# Mutating a helical minibinder against a Romboutsia N-acetyltransferase

The target, an N-acetyltransferase from Romboutsia: MSLLNLRKVTYEDCYLLFKWINDEAVRKNSFNSENIDIQEHKLWLKKKLQEENTKLYIILKDDCDVGVIRIEKNQEEYIISYSIAREFRGQKIGKQILIYIKEFMKGKKLVGLVKHDNIASIKAFEGAGYKKIIEKEYIKFVSI

The starting binder, 63 residues long: NPEEELEEAKTYSRETLRELNRIAKESKSEEEAIERAKRKGFDVENPEVVEIMLRVYFKLARA

In silico complex, binder last:
Amino acid sequence: MSLLNLRKVTYEDCYLLFKWINDEAVRKNSFNSENIDIQEHKLWLKKKLQEENTKLYIILKDDCDVGVIRIEKNQEEYIISYSIAREFRGQKIGKQILIYIKEFMKGKKLVGLVKHDNIASIKAFEGAGYKKIIEKEYIKFVSI
Amino acid sequence: NPEEELEEAKTYSRETLRELNRIAKESKSEEEAIERAKRKGFDVENPEVVEIMLRVYFKLARA
Repeated sequence: MSLLNLRKVTYEDCYLLFKWINDEAVRKNSFNSENIDIQEHKLWLKKKLQEENTKLYIILKDDCDVGVIRIEKNQEEYIISYSIAREFRGQKIGKQILIYIKEFMKGKKLVGLVKHDNIASIKAFEGAGYKKIIEKEYIKFVSI
Repeated sequence: NPEEELEEAKTYSRETLRELNRIAKESKSEEEAIERAKRKGFDVENPEVVEIMLRVYFKLARA
């Protein structure tokens, strides 16, 4: 009985997001020698929260903070990107949030750009019914 | 406005969202889920958001 929802990111989420960004950096960087600077993260978040065309939401599953999704309006397209917290991966939350957003933004063109080797995201977008367009540098997923 | 509808969804209590989820899971179609929720009065303040939530939960239950 899983209940999926979103809540708006505020600056109070700064350290939560910092933790998640560092978890991603460790996973991608085997040396584990470079941490993201907390002061740079603070400035980045303040800027993102002030951008009119950018919306940031915390993904909630059963009232637990399990990830973040970013929606950036670029002319007539909405670029979406998401990240699921490491301890909550493997539960199809990425697929679920992509279905969620597609319904709430029905009628708008949602675009996801996914690296060719990111199998989990590819399967999530496919399972959520986005149209797959294979390009040289990435796979482009569109909701319309 | 889809961005406003996303933000309005967070105003619902956990109990309300759980009931919408249950209705969606038990219904045979999205249209039935919406009709059942209307009969229970869930769409009084923001019917568009309630309908979207039911369509979301209907799809999630079957994904």

The site centers on a target helix carrying Gln96, Ile99, Tyr100, Glu103 and Phe104. Nearby are the target's N-terminal stretch from Met1 to Lys8, its strand residues Tyr57 and Tyr78, and an acidic loop with Asp62 and Asp63. The binder meets this surface with helices 1, 2 and 4.

Every structure and binding outcome here is computed, not measured. Each mutant is built on and compared with the incumbent, the best design so far.

## Y57F + A63P

Placed in the starting binder, Y57F + A63P is predicted to shift binding sharply for the worse. Binder Tyr57, on helix 4, touches target Leu3 and hydrogen-bonds to the Leu4 backbone, while Ala63 in the terminal loop only grazes target Lys95 and Ile99. Phenylalanine lacks the hydroxyl, a plausible cost, but proline also restricts the backbone, and the mutant has no reliable pose to inspect.

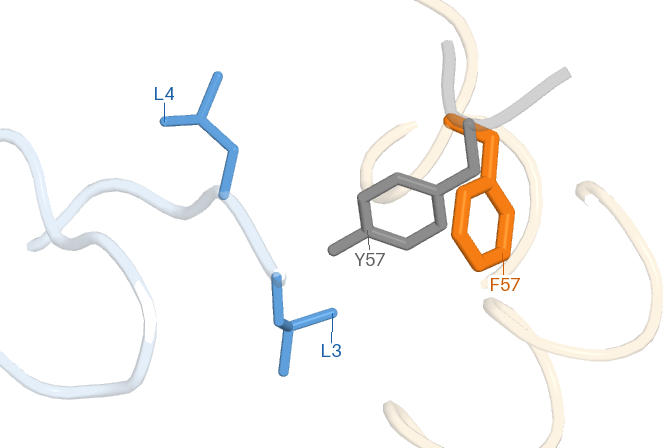
Y57F overlaid on the earlier pose beside target Leu3 and Leu4, with the old side chain gray, the new one orange and target residues blue. The close-ups each come from a single predicted structure, whose polar contacts are dashed; the text follows the consensus of the predictions, so the two can differ.

## A9M + V56A

For predicted binding, A9M + V56A is very harmful. Binder Ala9 on helix 1 and Val56 on helix 4 both meet target Phe104, and Val56 also touches Tyr100 and Glu103. The model finds no convincing placement for the mutant. Methionine may crowd the ring, or alanine may leave a hollow beside it.

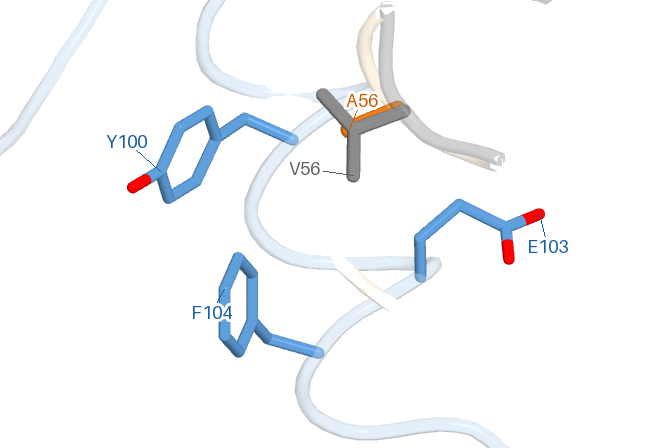
V56A overlaid on the earlier pose, with target Tyr100, Glu103 and Phe104.

## E5Y + L60I

The binder with E5Y + L60I is expected to bind far more avidly than the incumbent. On helix 1, Glu5 hardly reaches target Phe104, whereas Tyr5 rests against it, an aromatic ring being a more natural partner than a carboxylate. On helix 4, Ile60 keeps leucine's contacts with target Gln96 and Ile99 but trades Leu4 for Tyr100.

Binder Glu3 also gains a hydrogen bond to target Tyr78, and binder Lys10 now meets target Tyr57. The credit can't be divided, and both mutations carry forward.

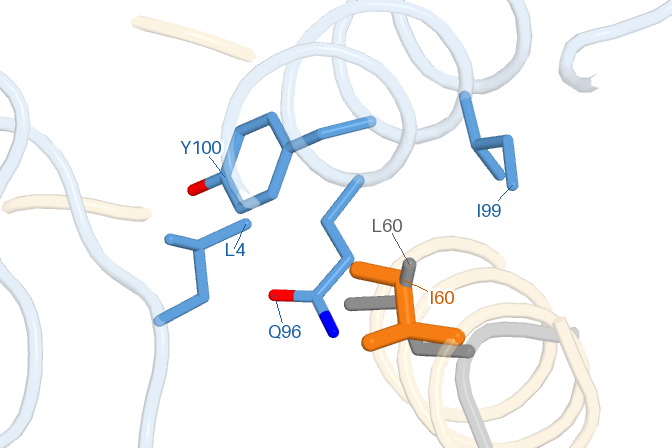
L60I with target Leu4, Gln96, Ile99 and Tyr100.

## N21L + R36K

In the new incumbent, N21L + R36K shifts predicted binding unfavorably. Binder Asn21, on helix 2, hydrogen-bonds to the target's Ser2 backbone and touches Leu3. Leucine gives up that bond and lies against Met1 and Leu3. Position 36, on helix 3, has no lasting target contact either way, and binder Lys10 loses touch with target Lys8. These contacts don't establish which mutation is responsible.

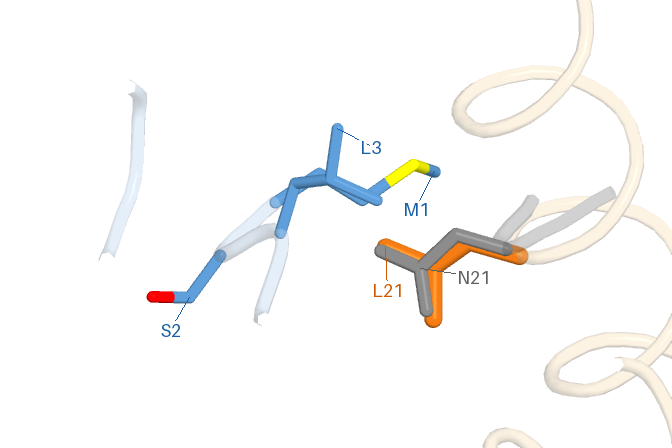
N21L with target Met1, Ser2 and Leu3.

## P2V + R18E

P2V + R18E does heavy damage to predicted binding. Binder Pro2, at the start of helix 1, touches target Met105 and Lys108, but valine retains only Met105. On helix 2, Arg18 forms a salt bridge with target Asp63, whereas Glu18 merely brushes Met1 and Leu3. An acid facing an acidic loop is a likely liability, though binder Arg14 does pick up contact with Asp62.

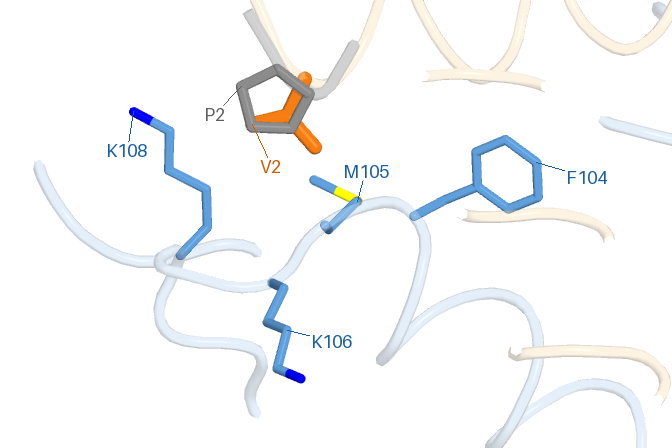
P2V with target Phe104, Met105, Lys106 and Lys108.

## E7K + M53P

With E7K + M53P, the binder should hold the target much less tightly in the model. Binder Glu7, on helix 1, makes a salt bridge to target Lys8 and a hydrogen bond to target Tyr57. Lysine loses both and brings a like charge toward Lys8. Pro53 still touches target Phe104, as methionine does, but may distort helix 4. The binder's Pro2 also leaves target Lys108, and its Glu3 loses the bond to Tyr78.

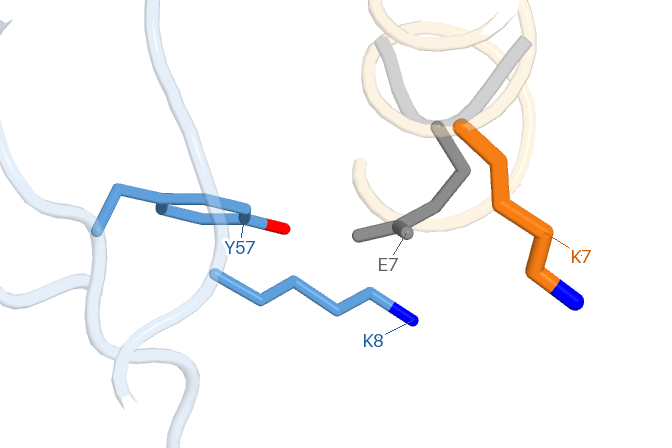
E7K with target Lys8 and Tyr57.

## P2V + A63F

Putting P2V + A63F into the incumbent moves predicted binding steeply downward. Binder Val2 again misses target Lys108. Phe63 turns alanine's glancing contacts into firmer ones with target Lys92, Lys95 and Gln96, while binder Ile60 loses target Ile99. Binder Leu17 gains target Asn5 and Met53 gains Tyr100, but added contact evidently needn't mean a better interface.

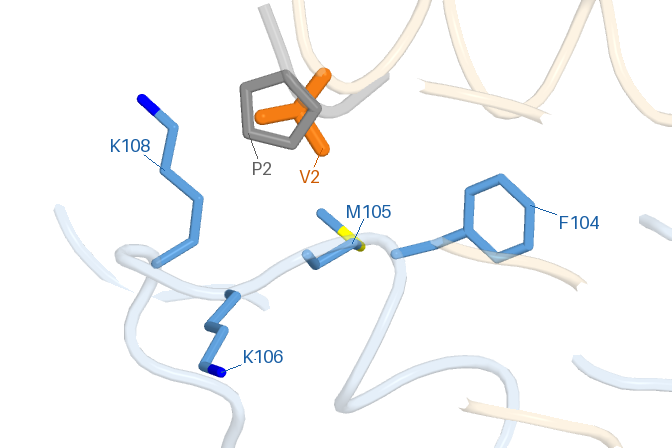
P2V beside target Phe104, Met105, Lys106 and Lys108.

## L17E + I60A

As far as modelled binding goes, L17E + I60A is severely detrimental. Binder Leu17, on helix 2, covers target Leu3, and Ile60 sits against Gln96, Ile99 and Tyr100. No dependable pose emerges afterward. Putting a charge on one greasy patch and shrinking the side chain over another probably strips away hydrophobic burial.

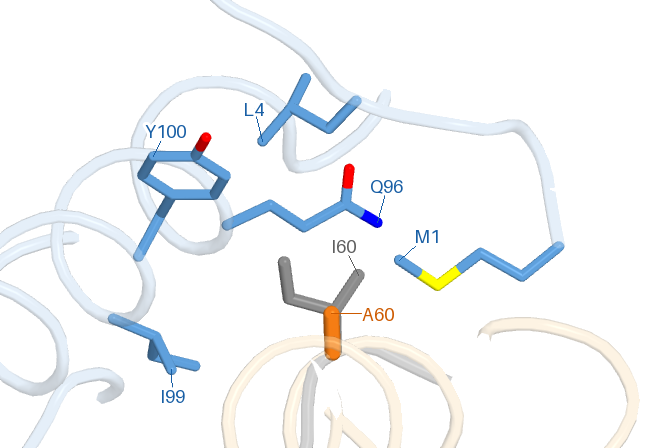
I60A with target Met1, Leu4, Gln96, Ile99 and Tyr100.

## I52L + V56L

The I52L + V56L mutant is predicted to bind far less avidly than the incumbent. Binder Ile52 and Val56 lie a turn apart on helix 4, both against target Glu103 and Phe104. Leucine preserves their hydrophobicity, yet the model can't settle on a complex. Shape may matter here, since leucine branches farther from the backbone and is larger than valine.

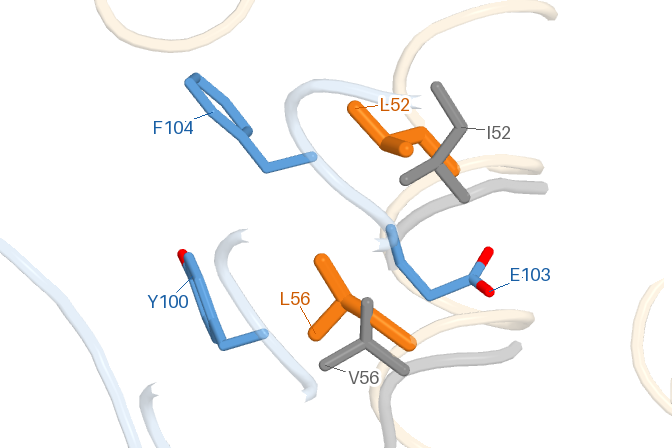
V56L and I52L overlaid on the earlier pose, with target Tyr100, Glu103 and Phe104.

## K40A + A63F

Added to the incumbent, K40A + A63F shifts computed binding strongly the wrong way. Binder position 40, on helix 3, makes no stable target contact as lysine or alanine. Phe63 lies against target Lys95, Gln96 and Ile99, and binder Ile60 again loses Ile99. That repetition suggests the ring competes with Ile60, although an effect of K40A on the fold can't be excluded.

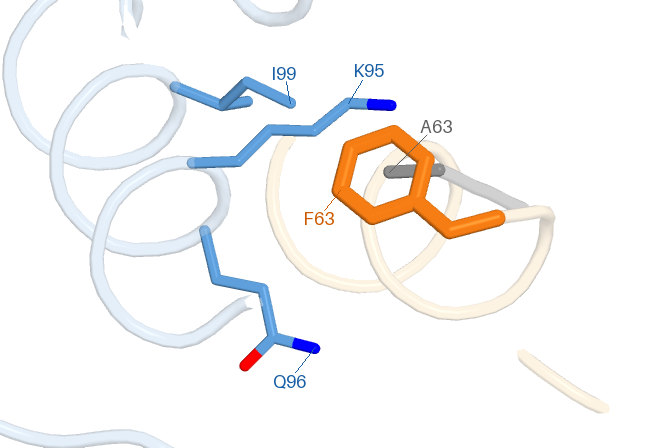
A63F with target Lys95, Gln96 and Ile99.

## L6P + E7I

The predicted effect of L6P + E7I on binding is very damaging. Binder Leu6 nestles among target Tyr57, Tyr100, Ile101 and Phe104, whereas proline only skims Phe104 and probably disrupts helix 1. Ile7 touches Phe104 in place of glutamate's polar links to target Lys8 and Tyr57. The pose moves, bringing binder Tyr5 to target Lys55 and Tyr78 and pulling binder Pro2 off Met105 and Lys108.

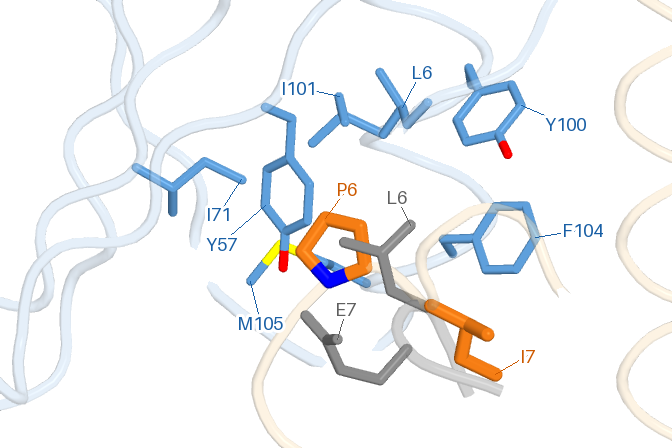
L6P and E7I with target Leu6, Tyr57, Ile71, Tyr100, Ile101, Phe104 and Met105.

## K10L + N21L

A binder carrying K10L + N21L is expected to bind much more tightly than the incumbent. Binder Lys10, on helix 1, lies along target Leu6, Arg7, Lys8 and Tyr57, with its charge close to that of Lys8. Leucine keeps the Leu6 and Tyr57 contacts without that repulsion. Leu21 again swaps the bond to target Ser2 for contact with Met1, keeping Leu3.

Binder Leu17 gains target Asn5, and Arg18 gains Leu3 and a salt bridge to Asp62. Since N21L fares poorly alongside R36K, K10L is the likelier driver, but neither is tested alone. Both carry forward.

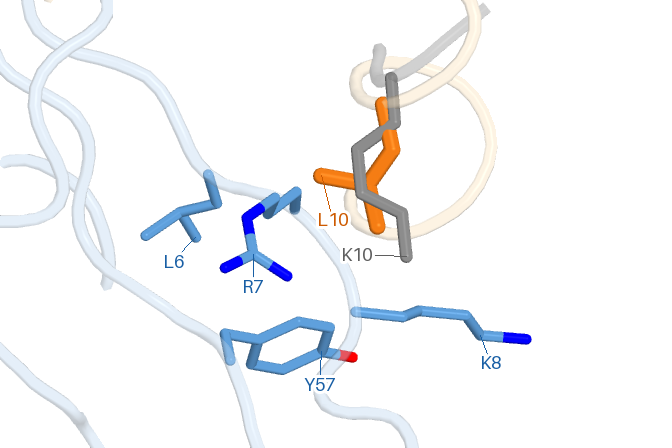
K10L with target Leu6, Arg7, Lys8 and Tyr57.

## Y5I + R55V

In this incumbent, Y5I + R55V leaves predicted binding about where it is. Binder Ile5 still meets target Phe104, so an aromatic ring may be unnecessary there. Val55, on helix 4, touches target Glu103 as arginine does. Peripheral gains, such as binder Glu3 on target Lys55, may offset binder Leu6 losing Tyr100 and Ile101 and Arg18 losing its Asp62 bridge. The incumbent stays.

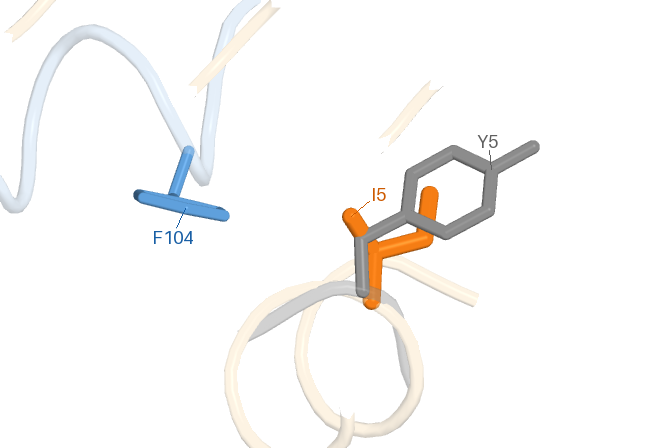
Y5I with target Phe104.

## A9E + R18P

For binding, A9E + R18P is computed to be highly unfavorable. Binder Glu9 keeps alanine's contact with target Phe104 and adds a hydrogen bond to Tyr100, but may pay for burying a charge among aromatic rings. Pro18 retains target Leu3 while losing arginine's salt bridges to Asp62 and Asp63, and it could kink helix 2.

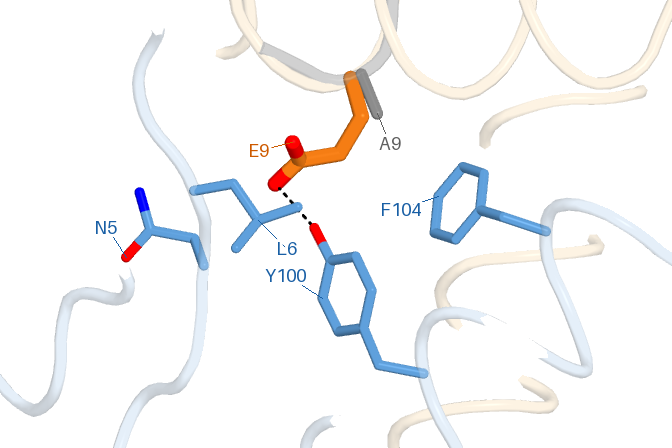
A9E with target Asn5, Leu6, Tyr100 and Phe104.

## E3R + L6Q

The E3R + L6Q binder should, by prediction, bind far more weakly than the incumbent. Binder Glu3, on helix 1, touches and hydrogen-bonds to target Tyr78, and binder Leu6 fills the largely aromatic pocket beside Phe104. The mutant yields no trustworthy pose. Glutamine is probably too polar for that pocket, and arginine can't accept a hydrogen bond as glutamate does.

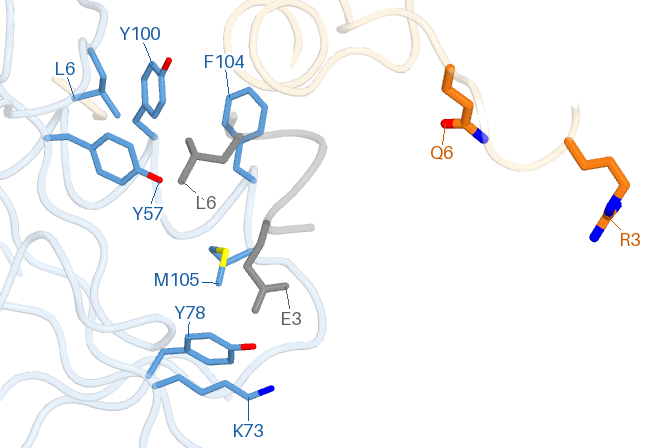
L6Q and E3R overlaid on the earlier pose, with target Leu6, Tyr57, Lys73, Tyr78, Tyr100, Phe104 and Met105.

## L21V + V56W

Introducing L21V + V56W pushes modelled binding well below the incumbent's. Binder Val21 keeps target Met1 but loses Leu3. Trp56 stays on target Tyr100, reaches Leu4 and Ile99 and hydrogen-bonds to the Gln96 backbone, but abandons Glu103 and Phe104. Binder Met53 and Arg55 lose target Tyr100 and Glu103 respectively, suggesting that the bulky ring unseats helix 4.

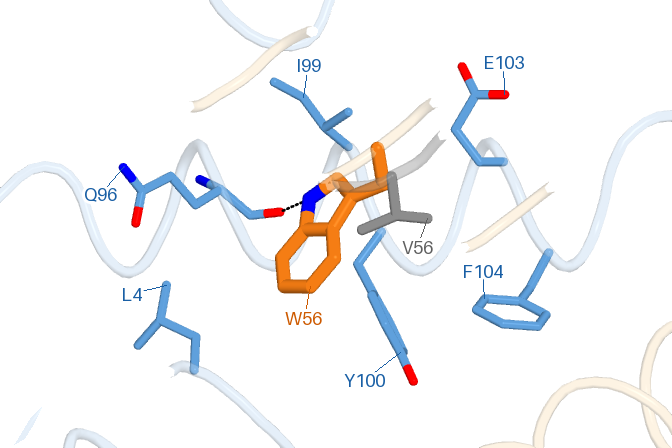
V56W with target Leu4, Gln96, Ile99, Tyr100, Glu103 and Phe104.

## P2V + L10G

P2V + L10G carries a large predicted cost for binding. Binder Val2 once more lacks target Lys108. Gly10 gives up leucine's hold on target Leu6 and Tyr57, only grazing Asn5 and Leu6, and its flexibility may loosen helix 1. The binder shifts, with its Glu3 leaving target Tyr78 and its Glu7 no longer lying against target Tyr57.

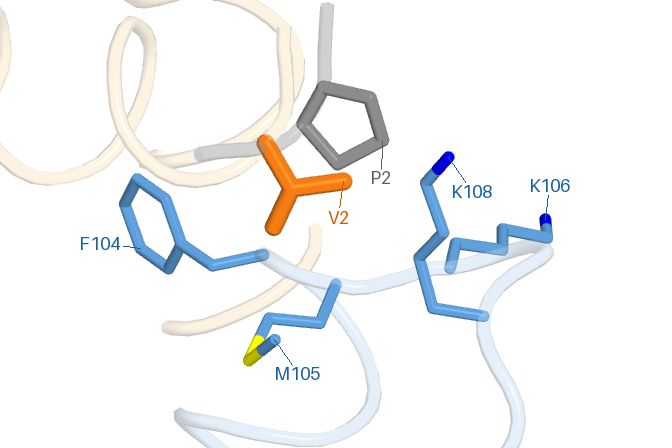
P2V shown with target Phe104, Met105, Lys106 and Lys108.

## R18K + R22L

With R18K + R22L, the binder is expected to bind about as avidly as the incumbent. Binder Lys18 loses the salt bridges to target Asp62 and Asp63 and scarcely touches Leu3. Farther along helix 2, Leu22 drops arginine's faint contact with target Met1. The bridges therefore look dispensable, so the earlier losses with R18E and R18P may reflect charge reversal, helix strain or their partner mutations. The incumbent stays.

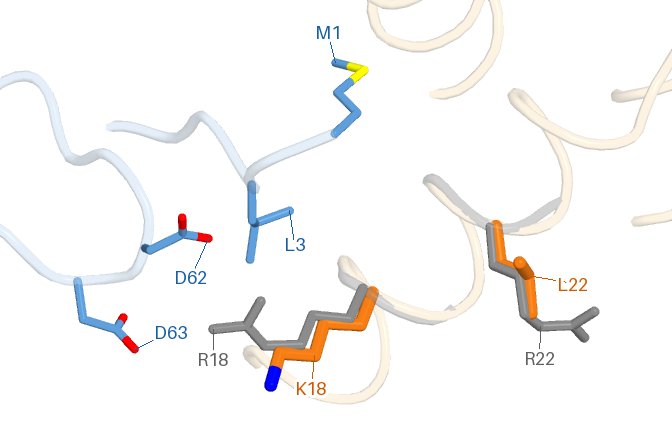
R18K and R22L with target Met1, Leu3, Asp62 and Asp63.

## What this target wants

The best design carries E5Y + K10L + N21L + L60I and is predicted to bind far better than the start, with a confidently modelled interface.

Its sequence: NPEEYLEEALTYSRETLRELLRIAKESKSEEEAIERAKRKGFDVENPEVVEIMLRVYFKIARA

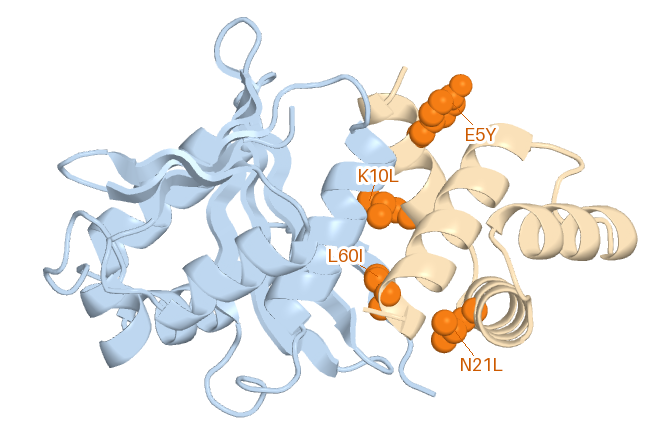
The whole final complex, with the target pale blue, the binder pale orange and side chains that differ from the start as orange spheres.

Because the mutations come in pairs, preferences at single positions are inferences. The predictions favor a closely fitted hydrophobic surface around target Tyr100 and Phe104: binder Leu6 in the pocket, a small Ala9, tyrosine or isoleucine at 5, and Ile52, Met53, Val56 and Ile60 along helix 4. They also favor leucine at binder position 10 against target Leu6 and Tyr57. Binder Leu17 and Leu21 cover the target's N-terminus, though the evidence for Leu21 is mixed.

Around the rim, the favored designs keep binder Pro2 by target Met105 and Lys108, Glu3 bonded to Tyr78, Glu7 paired with Lys8, and the binder's Tyr57 bonded to the target's Leu4 backbone. Either arginine or lysine suits binder position 18 near the acidic loop, and positions 22 and 55 appear tolerant.

The predictions argue against proline or glycine within the contacting helices, polar side chains at binder positions 6, 9 and 17, resizing Val56, phenylalanine at 63, and like charges facing target Lys8 or the Asp62 and Asp63 loop.